Mutating a nanobody against an Arthrobacter DUF1918 protein

Our target is a DUF1918 domain-containing protein from Arthrobacter.

The target sequence: MTSQQSALTDFSALERGQQITLRHHTGNQFSGVLEDRADDASVVWIRLDDGAGRRLFHHEDGYVVGG

The starting nanobody, numbered sequentially along its chain: QVQLVESGGGLVQAGDSLRLSCAASGRTSSNFVYAWFRQAPGKEREFVAAIWDKERVTYYADSVRGRFTISKDNAKNTVNLRMNSLKSEDTAIYYCAAVGRYPGINLEDEDEYDYWGQGTQVTVSS

The predicted pose of the binder on its target:
């Protein structure tokens, strides 16, 4: 059986307060603290290392967890 | 080419509730984030709440969390802000704003938003 599922980033293991880096294959990268995650792990809110405000990422955006 | 028109502002007493509406028209999409900002006299404009239409994800400034509720009515294409337990410090002009979401968007930054309404005054007397 062949799966056609696109790669979704797996946010389900991330915990509030965890330092993470999100990387995109284009070279874009964001580092910060996870402030919240949706219950279904579809979105995360990251407070970047340098400032105020939450940055919103969706698991289909193509960013992978690294770090 | 999106137009936003706020309504529902007025004079109320501390402790009252009020509902603001923002009618959106033009080339909107489900990927839009809609937000409310407010500006009190002599202060910088500040973020209040946002909703990302596609995922129905909501977002609140700490000062209003638990008292305000943002929602979207798809039939009328309106974004609503229900404000409960109003305080005198909630007195401000409230602005509706909109932008297409992109990865890493900073929903609290007014410079992210492309479209703005003209504002509606909310006055809370003590």
């Amino acid at each position: 059986m062949t799966s056609q599922q696109s790669a979704l980033t797996d946010f389900s293991a991330l915990e509030r307060g965890q330092q993470i880096t999100l990387r995109h294959h284009t070279g874009n990268q964001f580092s910060g603290v996870l402030e919240d995650r949706a219950d279904d792990a579809s979105v995360v809110w990251i407070r970047l290392d340098d400032g105020a405000g939450r940055r919103l990422f969706h698991h289909e955006d193509g960013y992978v967890v690294g770090g | 080419q999106v137009q936003l028109v706020e309504s529902g502002g007025g004079l109320v007493q501390a402790g009252d509730s009020l509902r603001l509406s923002c009618a959106a028209s033009g080339r909107t999409s489900s990927n839009f984030v809609y937000a409310w900002f407010r500006q009190a006299p002599g202060k910088e404009r500040e973020f209040v709440a946002a909703i990302w239409d596609k995922e129905r994800v909501t977002y609140y400034a700490d000062s209003v969390r638990g008292r305000f509720t943002i929602s979207k009515d798809n039939a009328k294409n309106t974004v609503n802000l229900r404000m409960n337990s109003l305080k005198s410090e909630d007195t401000a002009i409230y602005y509706c704003a909109a932008v297409g979401r992109y990865p890493g968007i900073n929903l609290e930054d007014e410079d992210e938003y492309d479209y703005w309404g003209q504002g509606t005054q909310v006055t809370v007397s003590s």

Nothing here is measured in a lab: the structures are predicted, and every effect is judged by how a model rates the interface.

We begin in the binder's CDR3 with Leu107Glu, which the model finds far less likely to bind than the starting design. The leucine only grazes the target's Arg54 and Leu56, and with glutamate the model cannot place the nanobody reliably. An acid near an arginine may look attractive, but this spot probably needs a nonpolar side chain.

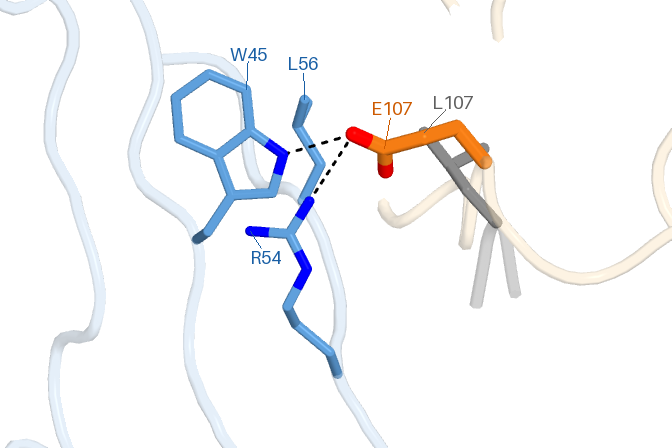
Leu107Glu beside the target's Trp45, Arg54 and Leu56, with the old side chain in gray, the new one in orange and target residues in blue. In every panel, a dashed line is a polar contact in that particular model; some don't hold up in repeat predictions, and the text doesn't count them.

Over in CDR2, Glu55Tyr makes the starting design less likely to bind, by the model. The glutamate lies against the target's His58 and hydrogen-bonds to it. Tyrosine could in principle do both, but this mutant has no dependable predicted arrangement, so we have no new contacts to explain the drop.

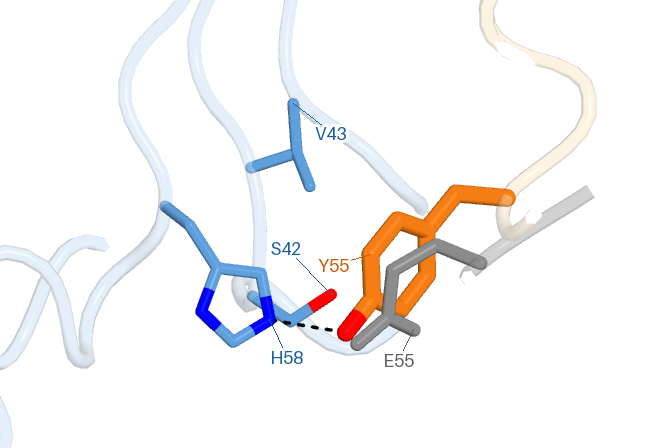
Glu55Tyr with the target's Ser42, Val43 and His58.

Back in CDR3 we have Gly104Ala, and the predicted chance of binding falls sharply. The glycine hydrogen-bonds through its backbone to the target's Arg55 and to the backbone of Leu56. Alanine adds just a methyl group, yet the complex becomes too uncertain to tell us why that matters in this design.

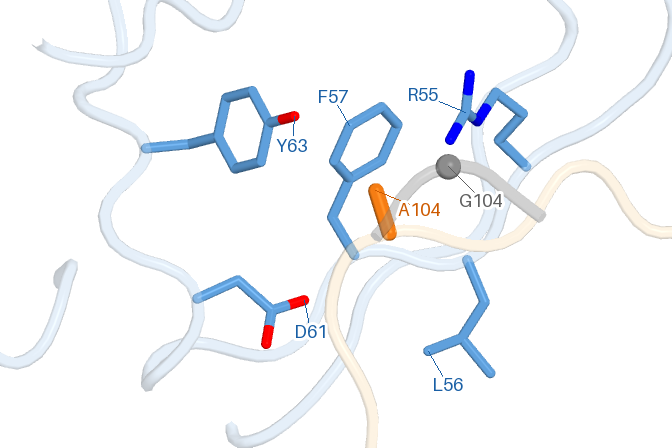
Gly104Ala with the target's Arg55, Leu56, Phe57, Asp61 and Tyr63.

Gly104Trp, at the same position, is also far less likely to bind in the model's view, and again no clear placement emerges. Where the two backbones come close enough to bond, an indole ring may be too much to accommodate. We still have the starting design.

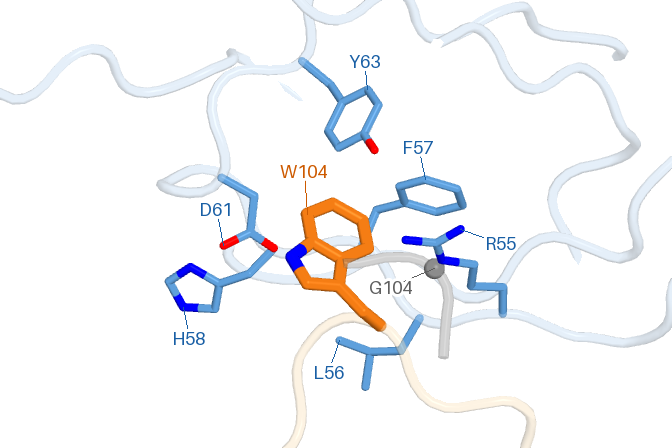
Gly104Trp with the target's Arg55, Leu56, Phe57, His58, Asp61 and Tyr63.

Next is Tyr59Ile in CDR2, which the model rates far more likely to bind. Both the tyrosine and the isoleucine rest against the target's Trp45 and Arg54, so the differences lie around them. The binder's Tyr60 gains a backbone hydrogen bond to Arg54, its Trp52 reaches the target's Leu56, and its Glu55 meets the target's Val43, while its Pro103 leaves the target's Tyr63. A smaller hydrophobic side chain plausibly lets CDR2 settle more snugly. This mutant becomes the best design so far, and we build on it.

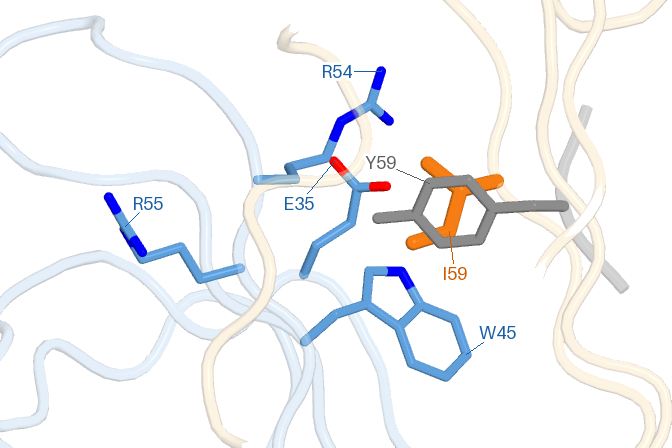
Tyr59Ile with the target's Glu35, Trp45, Arg54 and Arg55.

Two residues away, Val57Leu leaves the nanobody much less likely to bind, according to the model. The valine nestles among the target's Val43, Trp45 and Leu56, and with leucine the docking is uncertain. Both are hydrophobic, so shape is the likely issue: leucine is longer and branches farther from the backbone.

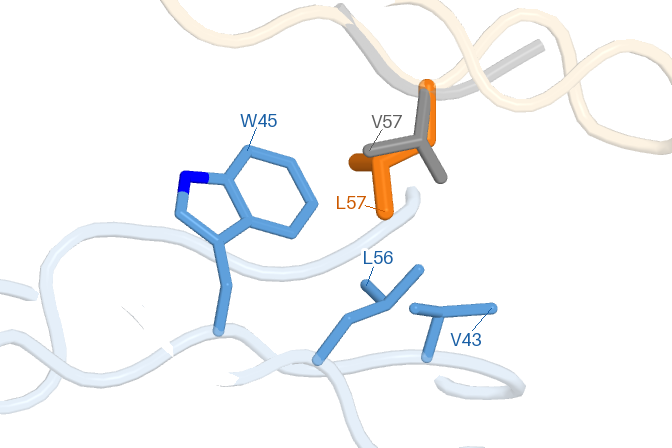
Val57Leu, laid onto the earlier design's pose, with the target's Val43, Trp45 and Leu56.

Now Leu107Phe, for which binding is predicted to be far less likely. In the best design so far, the leucine touches the target's Leu56 and shares a backbone hydrogen bond with Arg54. Phenylalanine loses that bond and only brushes Leu56. The binder's Gly104 also loses its backbone bond to Leu56, and its Arg101 trades side-chain contact with Leu56 for a hydrogen bond to that residue's backbone. The ring seems to push CDR3 out of its fit along the target's strand.

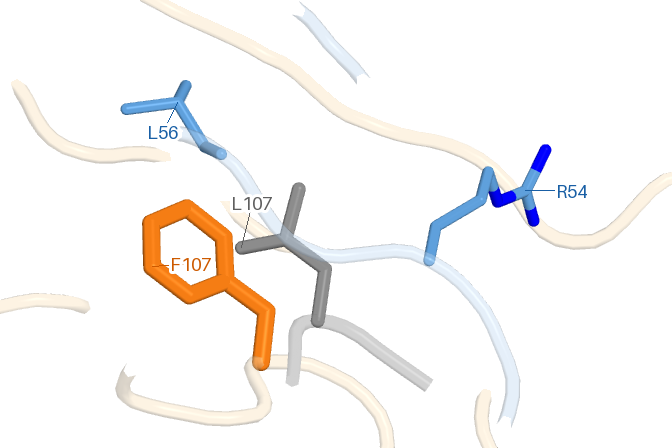
Leu107Phe with the target's Arg54 and Leu56.

With Ile105Glu, also in CDR3, the modelled likelihood of binding drops steeply. The isoleucine pairs its backbone with that of the target's Leu56, while the glutamate mutant cannot be positioned with any certainty. Glutamate has the same backbone atoms to offer, which suggests that the compact, nonpolar side chain helps hold them in place.

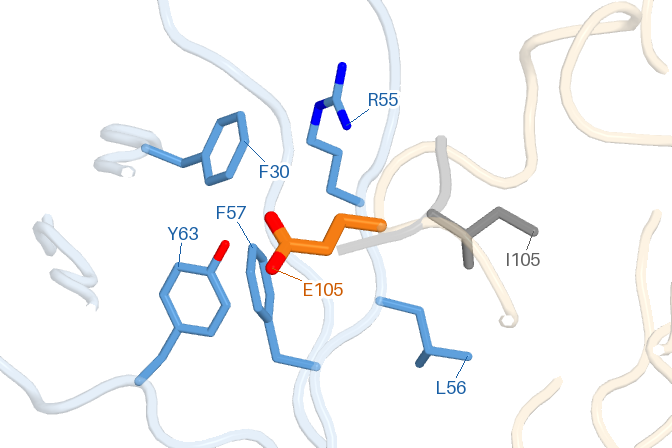
Ile105Glu, laid onto the earlier design's pose, with the target's Phe30, Arg55, Leu56, Phe57 and Tyr63.

We return to Glu55Tyr, now alongside Ile59, and the model finds it more likely to bind. In this background the glutamate hydrogen-bonds to the target's Ser42 and touches Val43 and His58, but it also sits near the like charge of Asp40. Tyrosine removes that charge, lies across Ser42, Val43 and His58, and hydrogen-bonds to His58. Elsewhere the binder's Ile105 gains contact with the target's Leu56, and its Trp52 lets go of His58. The same mutation hurt the starting design, so its value depends on the residue at position 59, perhaps through how CDR2 is seated. We carry Tyr55 forward with Ile59.

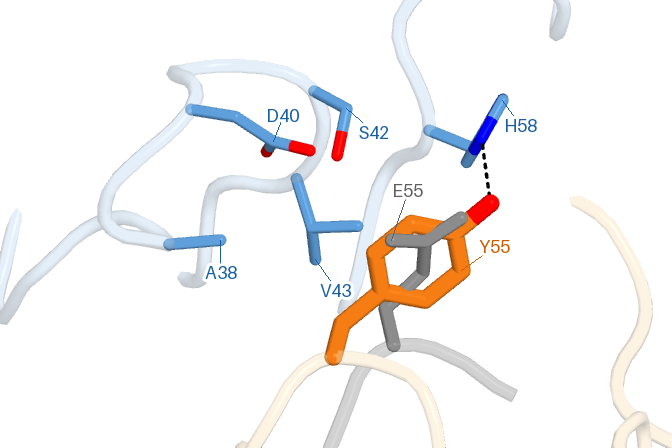
Glu55Tyr with the target's Ala38, Asp40, Ser42, Val43 and His58.

Pro103Arg, in CDR3, comes out of the model less likely to bind. The proline leans on the target's Asp61; arginine keeps that contact and extends to His24. The binder also gains a backbone hydrogen bond from Gly104 to the target's Asp61 and a salt bridge from Glu112 to the target's Arg55. But the target's Leu56 loses its backbone bond with Gly104 and its close contact with the binder's Arg101 and Ile105. Proline's rigidity may keep the loop on Leu56, and the new contacts apparently do not compensate.

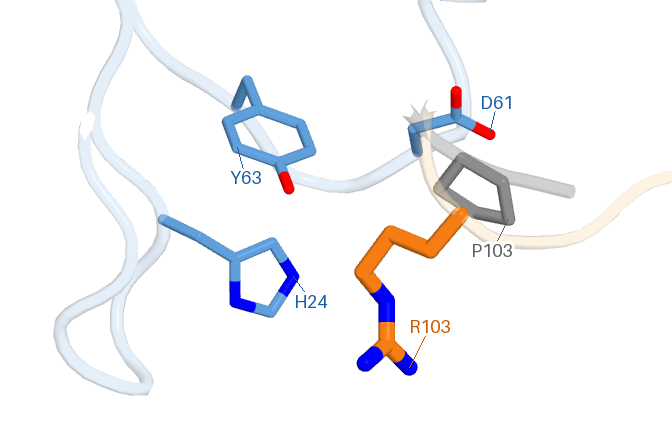
Pro103Arg with the target's His24, Asp61 and Tyr63.

For Ile105Trp, the model says far less likely to bind. By now the isoleucine both touches the target's Leu56 and bonds to its backbone, whereas tryptophan gives no trustworthy complex. Taken with the glutamate result, this suggests that the position needs a modest size as well as nonpolar character.

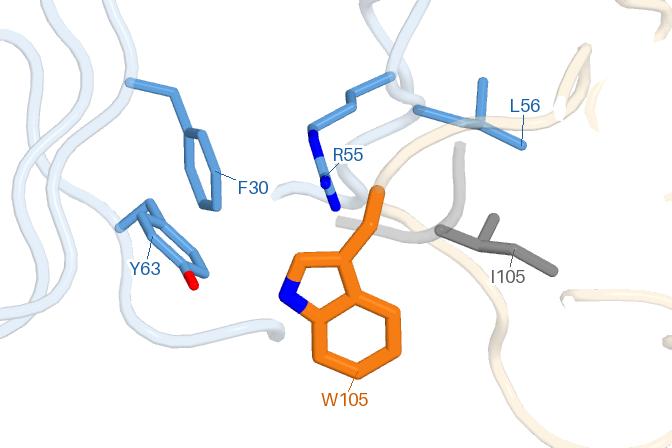
Ile105Trp, laid onto the earlier design's pose, with the target's Phe30, Arg55, Leu56 and Tyr63.

Tyr55Phe removes a single hydroxyl group, and the mutant is less likely to bind, by the model. The ring still meets the target's Val43 and His58, but the hydrogen bond to His58 and the contact with Ser42 are gone. So are the binder's Ile105 contact with the target's Leu56 and a salt bridge from its Arg65 to the target's Glu35. The hydroxyl appears to contribute, so we keep the tyrosine.

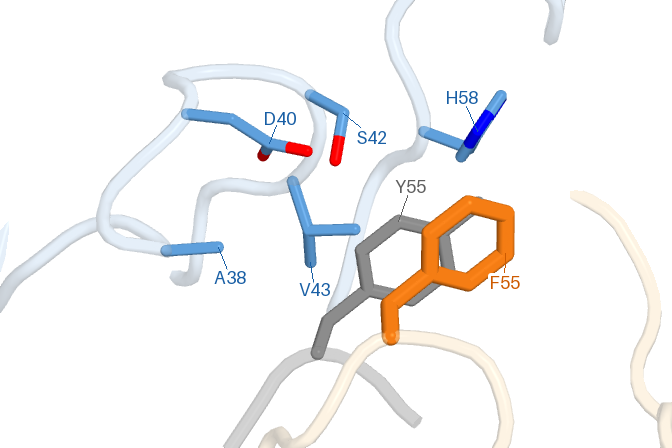
Tyr55Phe with the target's Ala38, Asp40, Ser42, Val43 and His58.

Then comes Val57Met, and a large fall in the predicted likelihood of binding. Valine's contacts with the target's Val43, Trp45 and Leu56 give way to an unresolved interface. Methionine is flexible, yet it fails as leucine did, which points to a space suited to a short side chain.

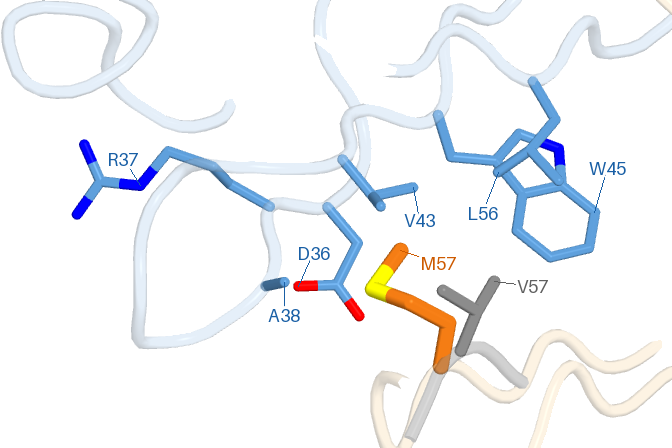
Val57Met with the target's Asp36, Arg37, Ala38, Val43, Trp45 and Leu56.

We revisit Gly104Ala with Ile59 and Tyr55 in place, and the result is more likely to bind, by the model. Alanine preserves glycine's backbone hydrogen bonds to the target's Arg55 and Leu56, and adds contact with Phe30, Phe57 and Tyr63. Its methyl group seems to fill a small aromatic hollow at no cost to the backbone pairing. In the starting design this mutation was very damaging. The CDR2 mutations may steady the complex enough for the methyl to help, though we cannot separate their roles. Ala104 joins the best design so far.

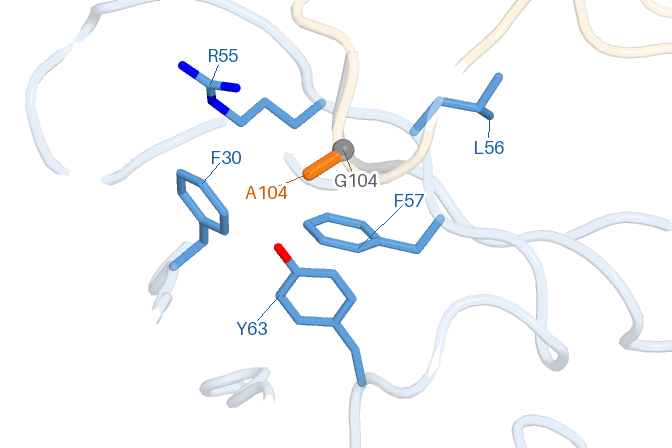
Gly104Ala with the target's Phe30, Arg55, Leu56, Phe57 and Tyr63.

On this new background, Leu107Phe is once more far less likely to bind, as the model sees it. This time the ring touches the target's Trp45, Arg54, Arg55 and Leu56, but leucine's backbone bond to Arg54 is again lost. The binder's Val57 and Arg101 come away from Leu56 and its Ile59 from Arg54, although its Trp52 regains the target's His58. A residue can touch more of the target and still, it seems, displace its neighbours.

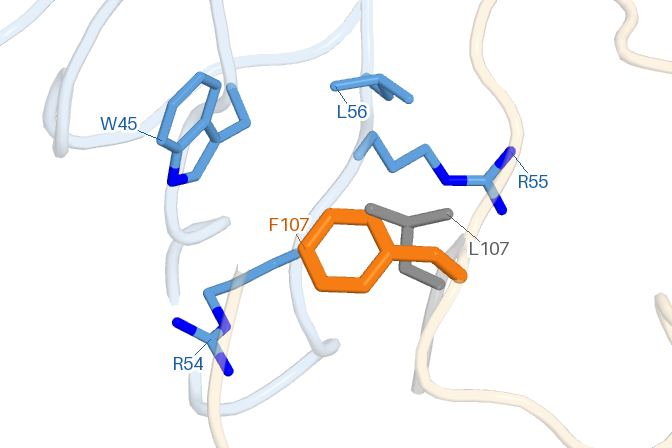
Leu107Phe with the target's Trp45, Arg54, Arg55 and Leu56.

What about Leu107Asn? The model considers it much less likely to bind, and offers no firm placement. Asparagine is close to leucine in size, but its polar amide is a poor partner for the target's Leu56. With glutamate and phenylalanine failing too, both leucine's shape and its hydrophobicity probably support the backbone bond to the target's Arg54.

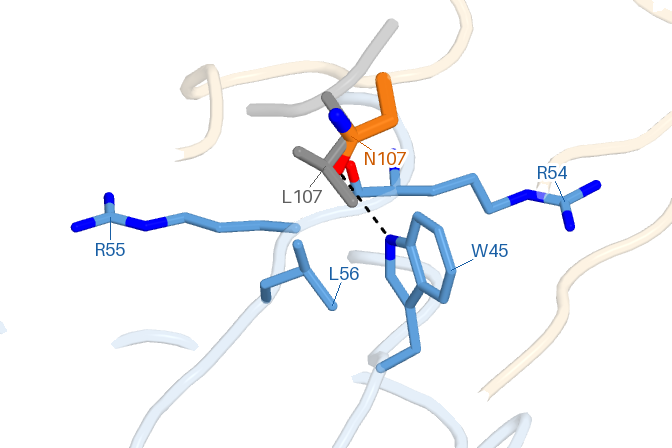
Leu107Asn with the target's Trp45, Arg54, Arg55 and Leu56.

Arg101Tyr, in CDR3, is about as likely to bind as the best design so far, by the model. The arginine touches the target's Leu56 and forms a salt bridge with Asp61. Tyrosine contacts Leu56, His58 and Asp61, with hydrogen bonds to Asp61 and to the backbones of Leu56 and His58. Meanwhile the binder's Val57 loses Leu56, and its Glu108 loses a hydrogen bond to the backbone of the target's Arg54. The gains and losses appear to cancel, and Arg101 stays.

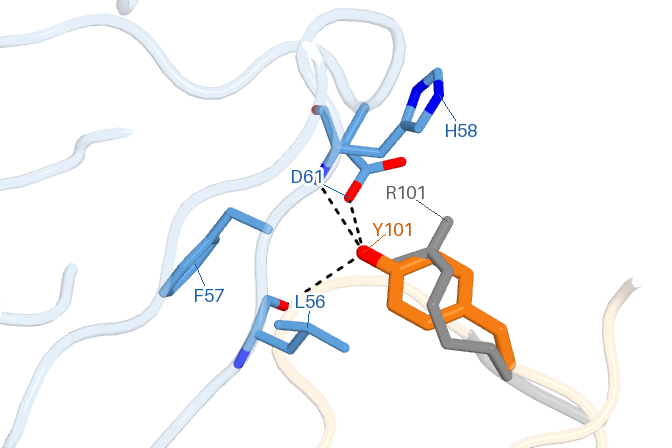
Arg101Tyr with the target's Leu56, Phe57, His58 and Asp61.

Farther along the loop, Asn106Ile makes binding far less likely in the prediction. The asparagine hydrogen-bonds to the backbone of the target's Ala52 and rests against Arg55. Isoleucine cannot make that side-chain bond, and touches Leu48 and Ala52 instead. The binder's Val57 and Arg101 both lose the target's Leu56, and the Arg101 salt bridge to Asp61 breaks, though the binder's Tyr102 picks up a hydrogen bond there. The amide probably anchors this part of the loop.

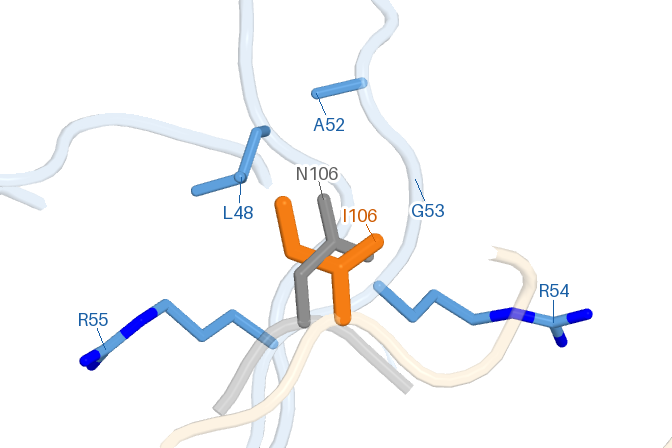
Asn106Ile with the target's Leu48, Ala52, Gly53, Arg54 and Arg55.

In CDR2 again, Tyr55Asn is far less likely to bind, by the model. Tyrosine covers the target's Ser42, Val43 and His58 and hydrogen-bonds to His58, while the asparagine mutant finds no convincing position. Asparagine can form hydrogen bonds but lacks the ring's reach and surface. Together with the phenylalanine result, this suggests that ring and hydroxyl both count.

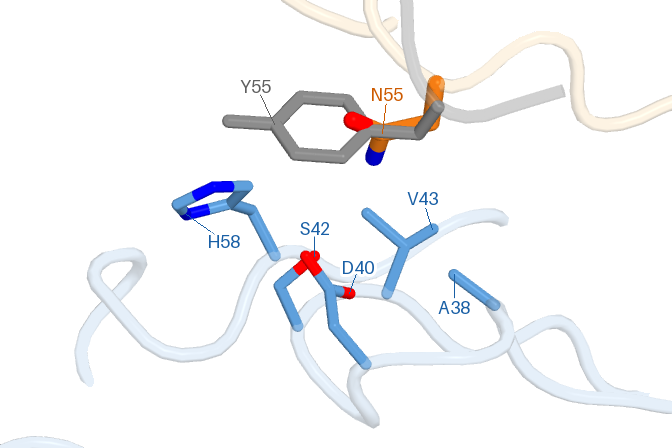
Tyr55Asn, laid onto the earlier design's pose, with the target's Ala38, Asp40, Ser42, Val43 and His58.

The best design overall is therefore Glu55Tyr + Tyr59Ile + Gly104Ala. The model finds it far more likely to bind than the starting nanobody, and is confident of its interface.

Its sequence: QVQLVESGGGLVQAGDSLRLSCAASGRTSSNFVYAWFRQAPGKEREFVAAIWDKYRVTIYADSVRGRFTISKDNAKNTVNLRMNSLKSEDTAIYYCAAVGRYPAINLEDEDEYDYWGQGTQVTVSS

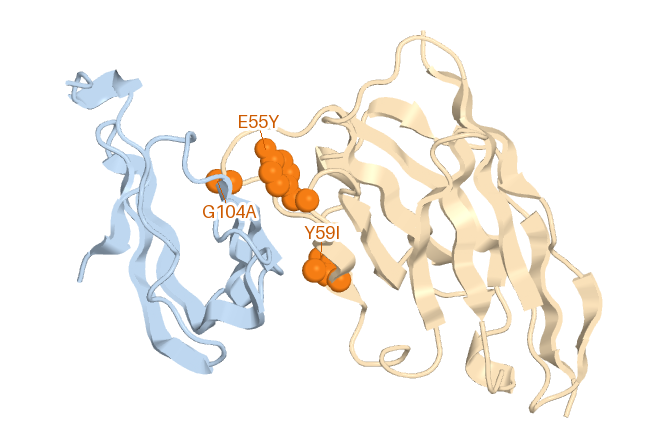
The whole final complex, with the target in pale blue, the binder in pale orange and the side chains that differ from the start as orange spheres.

So what does this target want from a binder? The predictions favor a CDR3 whose backbone pairs with the target's strand from Arg54 to Leu56, through binder positions 104, 105 and 107. They favor a small alanine at 104 against the target's Phe30, Phe57 and Tyr63, isoleucine at 105 and leucine at 107 against its Leu56, and asparagine at 106 bonding to its Ala52. Proline is preferred to arginine at 103, while either arginine or tyrosine at 101 can engage the target's Asp61.

In CDR2, the predictions favor compact hydrophobic side chains on the target's Trp45, valine at 57 and isoleucine at 59, and a tyrosine at 55 that covers the target's Val43 and bonds to its His58. The binder's Trp52 adds hydrophobic contact, and its Asp62 and Glu108 form salt bridges with the target's Arg47 and Arg54 respectively, though none of these was mutated.

The predictions argue against extra bulk at 57, 105 and 107, tryptophan at 104, an acid at 105, polar residues at 107, and new contacts that pull the binder off the target's Leu56. Context matters as well: the model favors Tyr55 and Ala104 only in designs that already carry Ile59, so a mutation that fails early can deserve another look once the interface has changed.